# Side-chain swaps in a nanobody modelled against holo-[acyl-carrier-protein] synthase

The target is holo-[acyl-carrier-protein] synthase from Corynebacterium.

Target sequence: MHVGTDIVQISAFASQLDVSGSTFTRVFTERERRECAAKPSPVASLAARWAAKEAYIKAWAQSRYGSPPAHSDVDFSDIEVVADAFGRVTIALRGSLVDAAPEATSLSLSHDGDYAIAVCVVG

Starting nanobody, numbered sequentially along the chain: QVQLVESGGGLVQAGGSLRLSCAASGFLVGMGTMYWYRQAPGKEREWVAAIYRSSSTTEYADSVKGRFTISRDNAKNTVYLQMNSLKPEDTAVYYCYVRFGGSYWGQGTQVTVSA

All structures and outcomes here come from computational prediction, and none is confirmed by experiment.

## M31Y

Against the target, the M31Y form is predicted to perform worse than the starting nanobody, which remains the working design. In the binder's CDR1 loop, Met31 rests against target Ala12, Phe13 and Gln16, and its backbone hydrogen-bonds to target Trp50. The mutant has no reliable pose, but a rigid ring may fit this helical surface less well than flexible methionine.

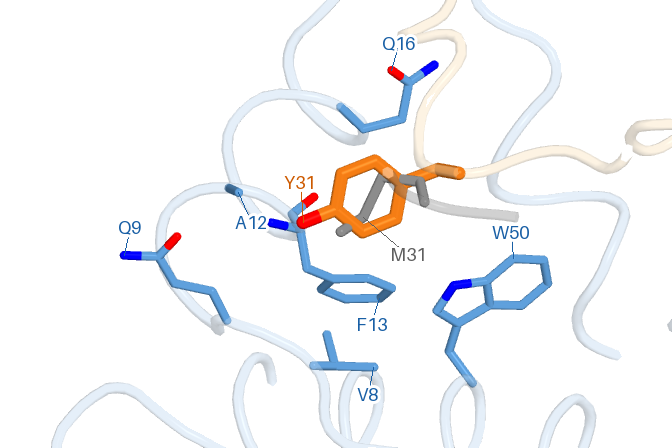
M31Y beside target Ala12, Phe13, Gln16 and Trp50, with the old side chain gray, the new one orange and target residues blue. Each close-up shows one of several predicted models, with close polar atoms joined by dashes; the discussion ignores those that don't recur across predictions.

## G26V

The G26V swap seems to hurt predicted binding. Gly26 in CDR1 makes a backbone hydrogen bond to target Gln16. Branched valine could restrict the loop's shape, although the mutant's placement is too uncertain to show this.

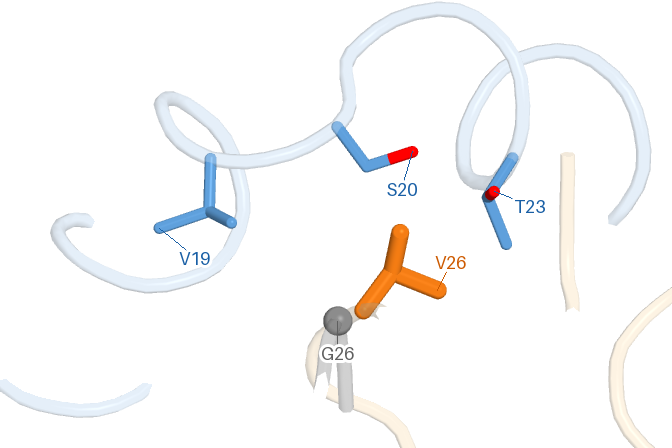
G26V near target Val19, Ser20 and Thr23.

## F27E

With F27E present, the binder's hold on the target is expected to loosen. Phe27 in CDR1 only grazes target Gln16, and no dependable pose emerges for Glu27, so the contacts leave the loss unexplained.

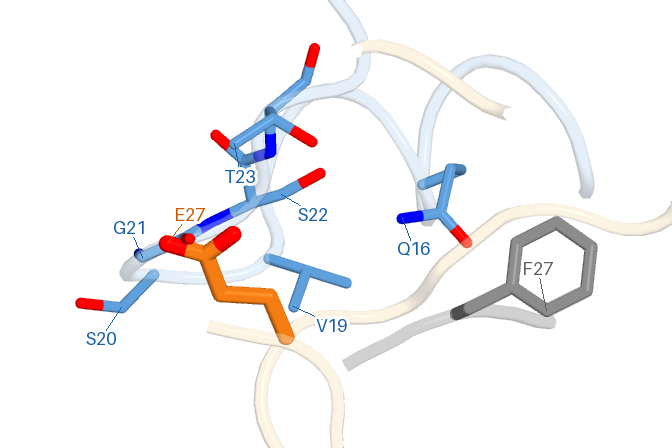
F27E laid onto the earlier design's pose, near target Gln16, Val19 and Thr23.

## R53K and S103K

The form carrying R53K and S103K is predicted to perform better, and it becomes the working design. In CDR2, Arg53 forms a salt bridge with target Asp6, lies against Val8 and Glu54, and hydrogen-bonds to the Ile7 backbone. Lys53 keeps the Asp6 and Glu54 interactions but lacks the others in this model.

In CDR3, Ser103 has no consistent contact, whereas Lys103 forms a salt bridge with target Asp73. This added charge pair plausibly contributes, but neither swap is tested alone.

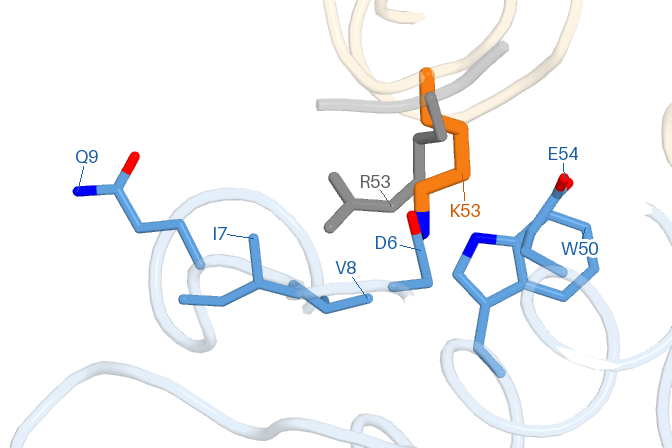
R53K among target Asp6, Ile7, Val8 and Glu54.

## F27L and T33K

Together, F27L and T33K seem to weaken modelled binding. Both CDR1 positions make only glancing contact in the working design, Phe27 with target Gln16 and Thr33 with target Glu54. Lysine could in principle pair with that glutamate, but the mutant cannot be placed with confidence, and either swap may be responsible.

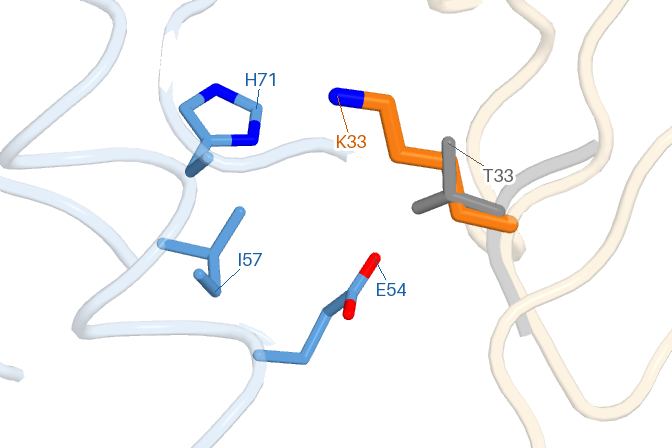
T33K near target Glu54, Ile57 and His71.

## F27Q

With F27Q, the binder's predicted hold loosens sharply. The light contact between binder Phe27 and target Gln16 cannot account for so large a loss, and the mutant's pose is unresolved. Along with F27E, this suggests that the position needs bulk or hydrophobicity, perhaps to support CDR1.

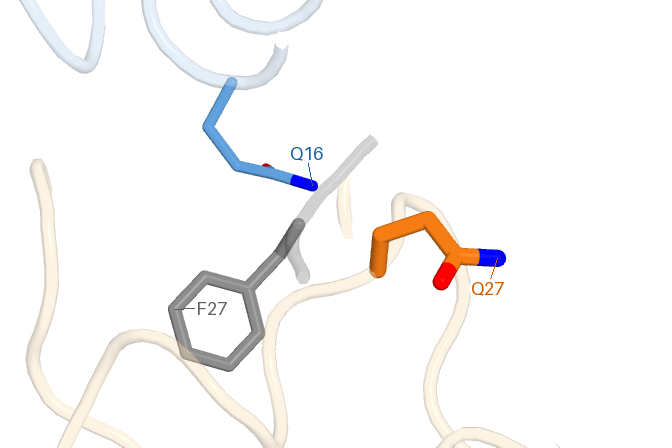
F27Q beside target Gln16.

## T33Y and Y35N

The T33Y and Y35N mutant is predicted to perform on a par with the working design and is not carried forward. In CDR1, Tyr35 contacts target Pro69, His71 and Ser72 and hydrogen-bonds to His71, while the shorter Asn35 merely brushes Ser72. Binder position 33 trades a faint contact with target Glu54 for packing against His71 and Phe76.

Elsewhere, binder Tyr52 gains contact with target Glu54, and binder Arg99 gains a salt bridge to target Asp73. Binder Lys53 stops packing against target Asp6, and binder Tyr97 lets go of target Ser72. The new ring may compensate for the one removed.

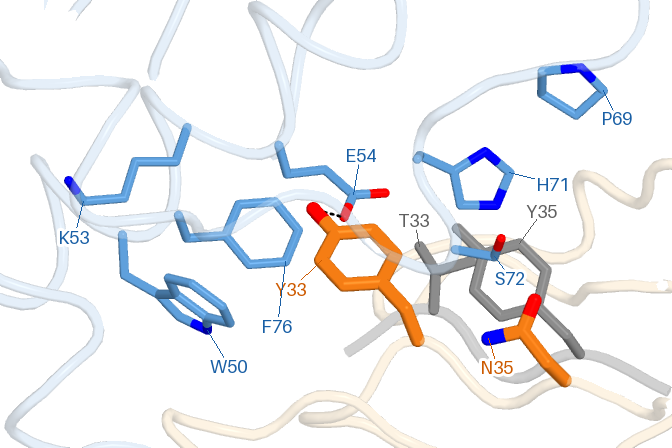
T33Y and Y35N with target Glu54, Pro69, His71, Ser72 and Phe76.

## M31F and R99K

Combining M31F with R99K appears to hurt predicted binding. Binder Met31 sits on the target helix bearing Phe13, while Arg99 in CDR3 runs along target Asp73 to Phe76 and hydrogen-bonds to the Val74 backbone. Lysine keeps the charge but has less hydrogen-bonding capacity, and phenylalanine again puts a ring at position 31. No trustworthy pose is available to clarify either effect.

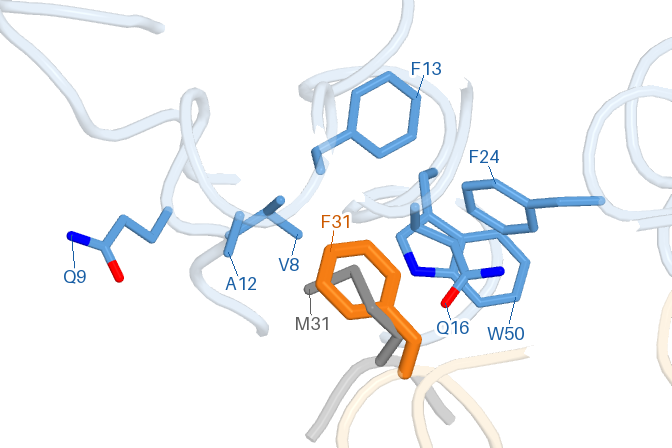
M31F near target Ala12, Phe13, Gln16 and Trp50.

## Y35Q and K53H

With Y35Q and K53H in place, the binder's hold is expected to slacken. The swaps remove the binder ring that meets target His71 and the lysine that pairs with target Asp6. Histidine is mostly uncharged at neutral pH, so both swaps could be costly, though the new contacts are uncertain.

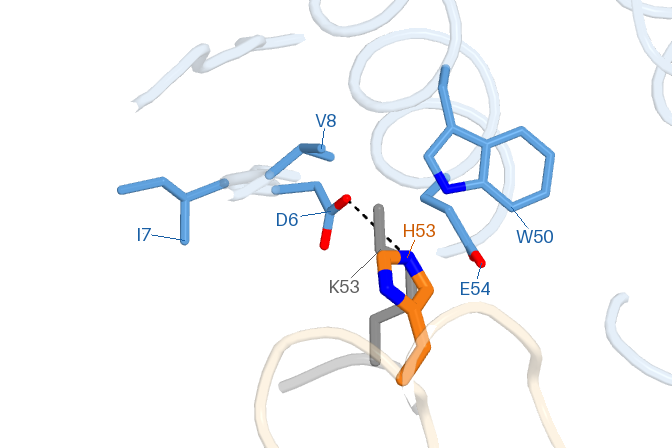
K53H near target Asp6, Ile7 and Glu54.

## Y97L and G101R

The Y97L and G101R form is predicted to perform far worse than the working design. In CDR3, Tyr97 leans on target Ser72 and hydrogen-bonds to its backbone, while Gly101 skims target Thr23, Arg26 and Val27. Leucine lacks the hydroxyl, and arginine would bring bulk and like charge near target Arg26. Both explanations are inferences, as the mutant finds no convincing pose.

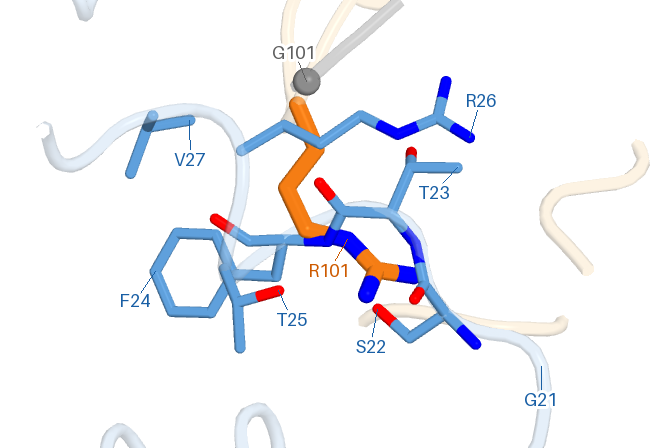
G101R laid onto the earlier design's pose, near target Thr23, Arg26 and Val27.

## M31Q and F100L

The M31Q and F100L swaps seem to impair computed binding. Phe100 in CDR3 nestles against target Gln16, Phe24 and Trp50, next to the patch covered by binder Met31. A more polar residue at 31 and a smaller one at 100 may cover this largely hydrophobic surface poorly, but the mutant's geometry is undetermined.

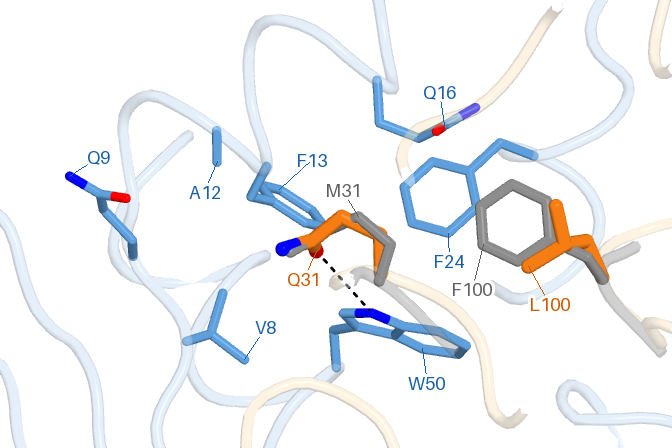
M31Q and F100L with target Phe13, Gln16, Phe24 and Trp50.

## Y35R and K103H

When Y35R and K103H are present, the modelled hold loosens greatly. The binder gives up both the tyrosine that engages target His71 and the lysine that pairs with target Asp73. The mutant has no reliable placement, and the loss cannot be divided between the swaps.

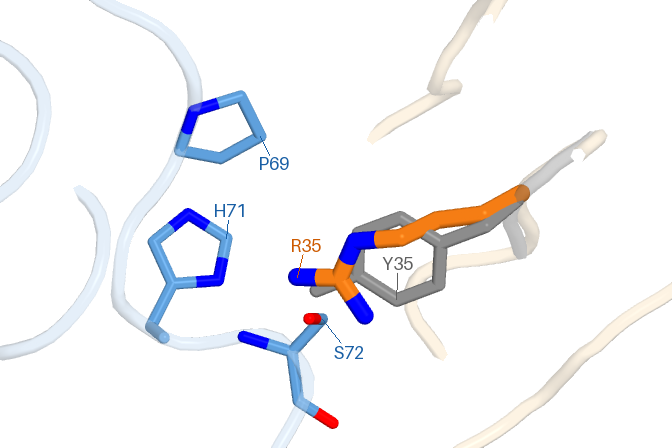
Y35R laid onto the earlier design's pose, near target Pro69, His71 and Ser72.

## Y52Q

The Y52Q form is predicted to perform worse than the working design. Tyr52 in CDR2 lies against target Lys58 and His71 and hydrogen-bonds to the histidine, whereas Gln52 retains only the Lys58 contact. Binder Tyr35 also loses its packing and hydrogen bond with target His71, suggesting that the two tyrosines hold that residue cooperatively.

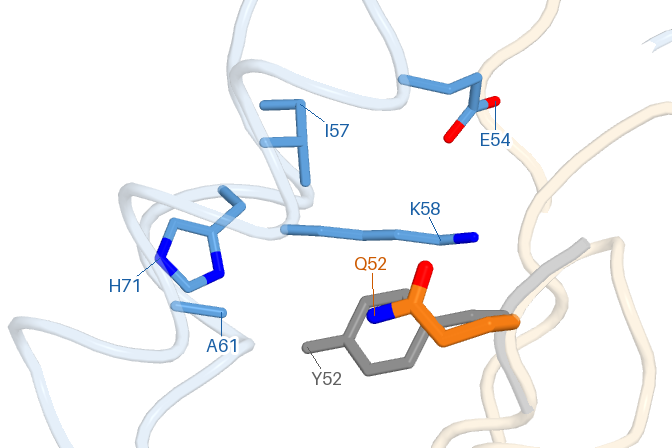
Y52Q near target Ile57, Lys58 and His71.

## G32Y and E59W

The G32Y and E59W swaps seem to leave predicted binding about the same, and neither is kept. Gly32 in CDR1 scarcely reaches target Glu54, while Tyr32 hydrogen-bonds to target Gln16 and packs against it, Phe24 and Trp50. In CDR2, Glu59 brushes target Ala61 and Pro69, and Trp59 settles on the proline.

Binder Phe100 also gains contact with target Thr23. These gains may be offset because binder Gly26 and Phe100 lose their interactions with target Gln16, and binder Arg99 leaves target Phe76.

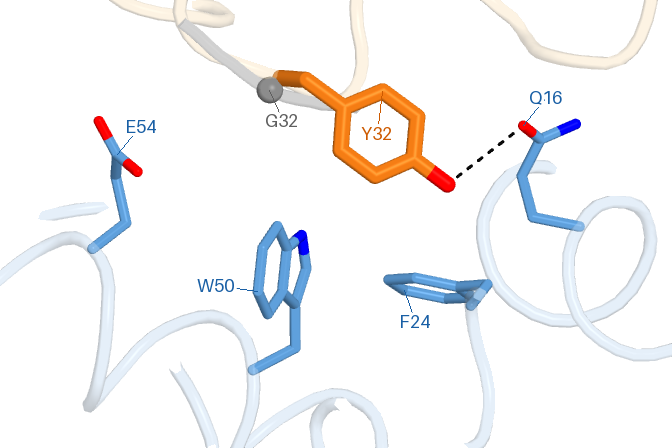
G32Y among target Gln16, Phe24, Trp50 and Glu54.

## F27W

With F27W, the binder's hold is predicted to tighten greatly, and this mutant becomes the working design. Where binder Phe27 only grazes target Gln16, Trp27 packs against both Gln16 and Phe24. The larger ring appears to reach hydrophobic surface that phenylalanine misses, consistent with the poor results for smaller residues here.

Other contacts shift too. Binder Tyr52 reaches target Ile57, and binder Arg99 gains a salt bridge to target Asp73 while leaving Phe76. Binder Phe100 moves onto target Thr23 and away from Gln16 and Trp50.

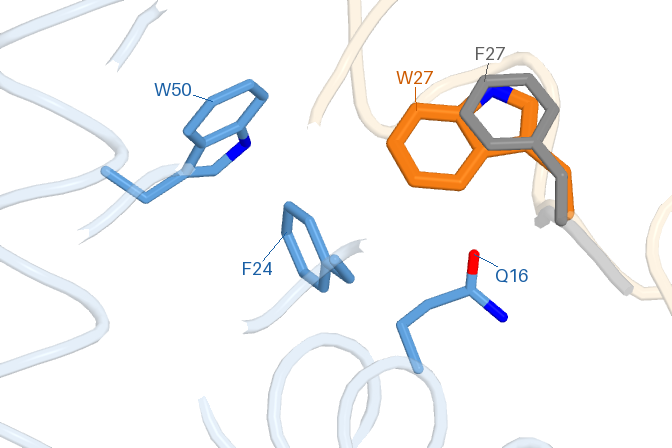
F27W beside target Gln16, Phe24 and Trp50.

## M31W

The M31W swap seems to hurt predicted binding severely. Binder Met31 still fits against target Ala12, Phe13 and Gln16 in the working design, while the mutant yields no credible pose. As with tyrosine, and with phenylalanine in a double mutant, a ring may be too bulky or rigid for this site.

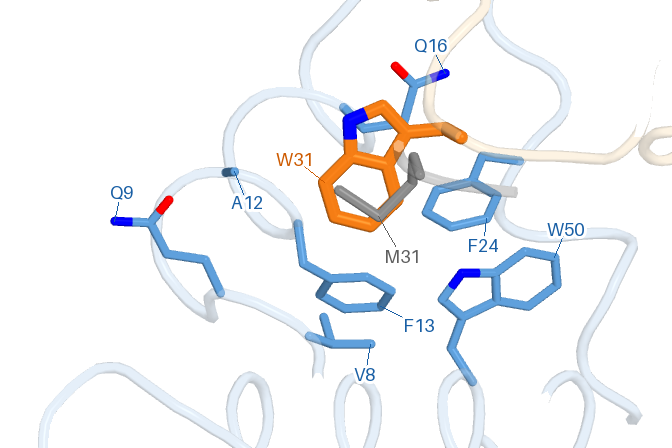
M31W near target Ala12, Phe13, Gln16 and Trp50.

## K53H and T57S

The K53H and T57S form is predicted to perform worse than the working design. Binder His53 packs against target Asp6, Val8 and Glu54, and its backbone hydrogen-bonds to target Lys58. However, the salt bridge to target Asp6 becomes a hydrogen bond, and the bond that binder Lys53 now makes to the target Ile7 backbone disappears. Position 57 in CDR2 has no stable contact in either form, so the lost charge is the likelier cause, though it is not isolated.

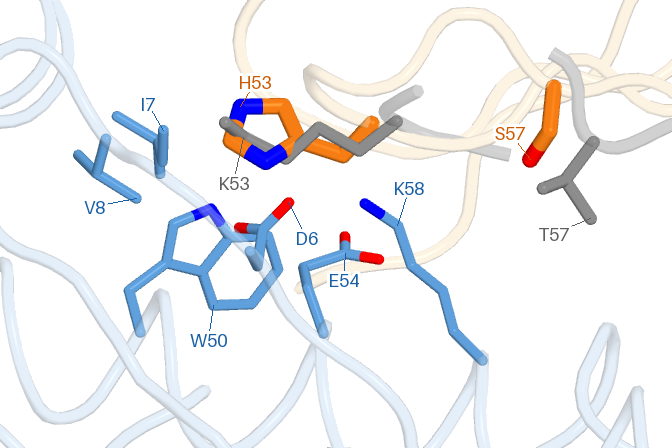
K53H and T57S with target Asp6, Ile7, Glu54 and Lys58.

## G101T

With G101T present, the binder's hold is expected to loosen. Binder Gly101 only skims target Thr23, Arg26 and Val27, whereas Thr101 presses against Arg26, Val27 and Asp75. Binder Phe100 also gains contact with target Val27 and a backbone hydrogen bond with target Phe76.

In exchange, binder Gln1 trades its backbone bond with target Ser20 for contact with Gly21. Binder Thr33 loses a hydrogen bond to target Glu54, and binder Tyr52 leaves target Ile57. The added bulk may shift the binder enough to outweigh the local gains.

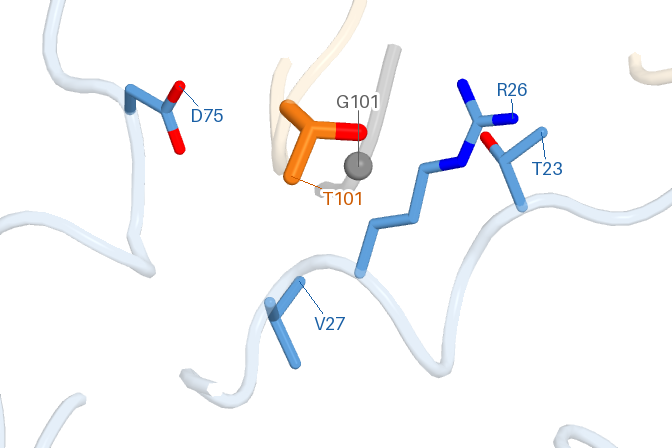
G101T near target Thr23, Arg26, Val27 and Asp75.

## The design with F27W, R53K and S103K

The best design overall carries F27W, R53K and S103K. Its interface is modelled with confidence, and its predicted binding is far better than that of the starting nanobody.

Final sequence: QVQLVESGGGLVQAGGSLRLSCAASGWLVGMGTMYWYRQAPGKEREWVAAIYKSSSTTEYADSVKGRFTISRDNAKNTVYLQMNSLKPEDTAVYYCYVRFGGKYWGQGTQVTVSA

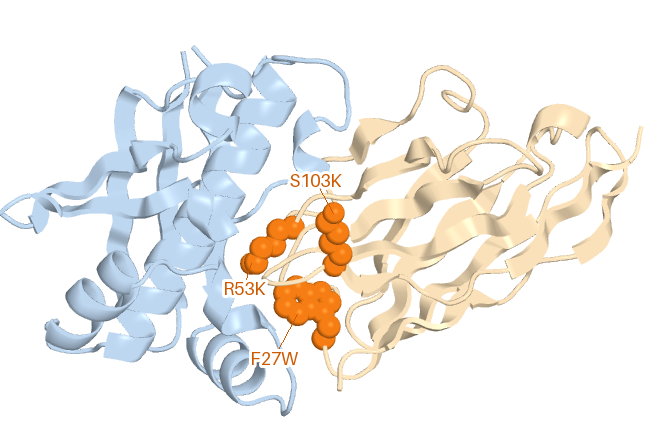
The whole final complex, with the target pale blue, the binder pale orange and the F27W, R53K and S103K side chains as orange spheres.

## What this target wants from a binder

The predictions favor tryptophan at binder position 27, against target Gln16 and Phe24, and flexible methionine at 31, against target Ala12 and Phe13. They also favor positive side chains facing the target's aspartates: binder Lys53 at Asp6, and binder Arg99 and Lys103 at Asp73. Binder Tyr35 and Tyr52 supply rings and hydrogen bonds around target His71, while binder Tyr37 and Tyr97 bond to target Ser72. Binder Trp47 covers target Pro68 and Pro69, and binder Phe100 meets target Thr23 and Phe24. Among these positions, only 27, 31 and 52 are tested by single swaps.

The predictions disfavor rings at binder position 31, smaller polar residues at 27 or 52, and branched replacements for Gly26 or Gly101. Replacing Tyr35 is tolerated only in the mutant that adds tyrosine at 33, and every mutant with histidine at 53 or 103 fares worse. New contacts alone do not ensure better predicted binding, since they can displace existing ones.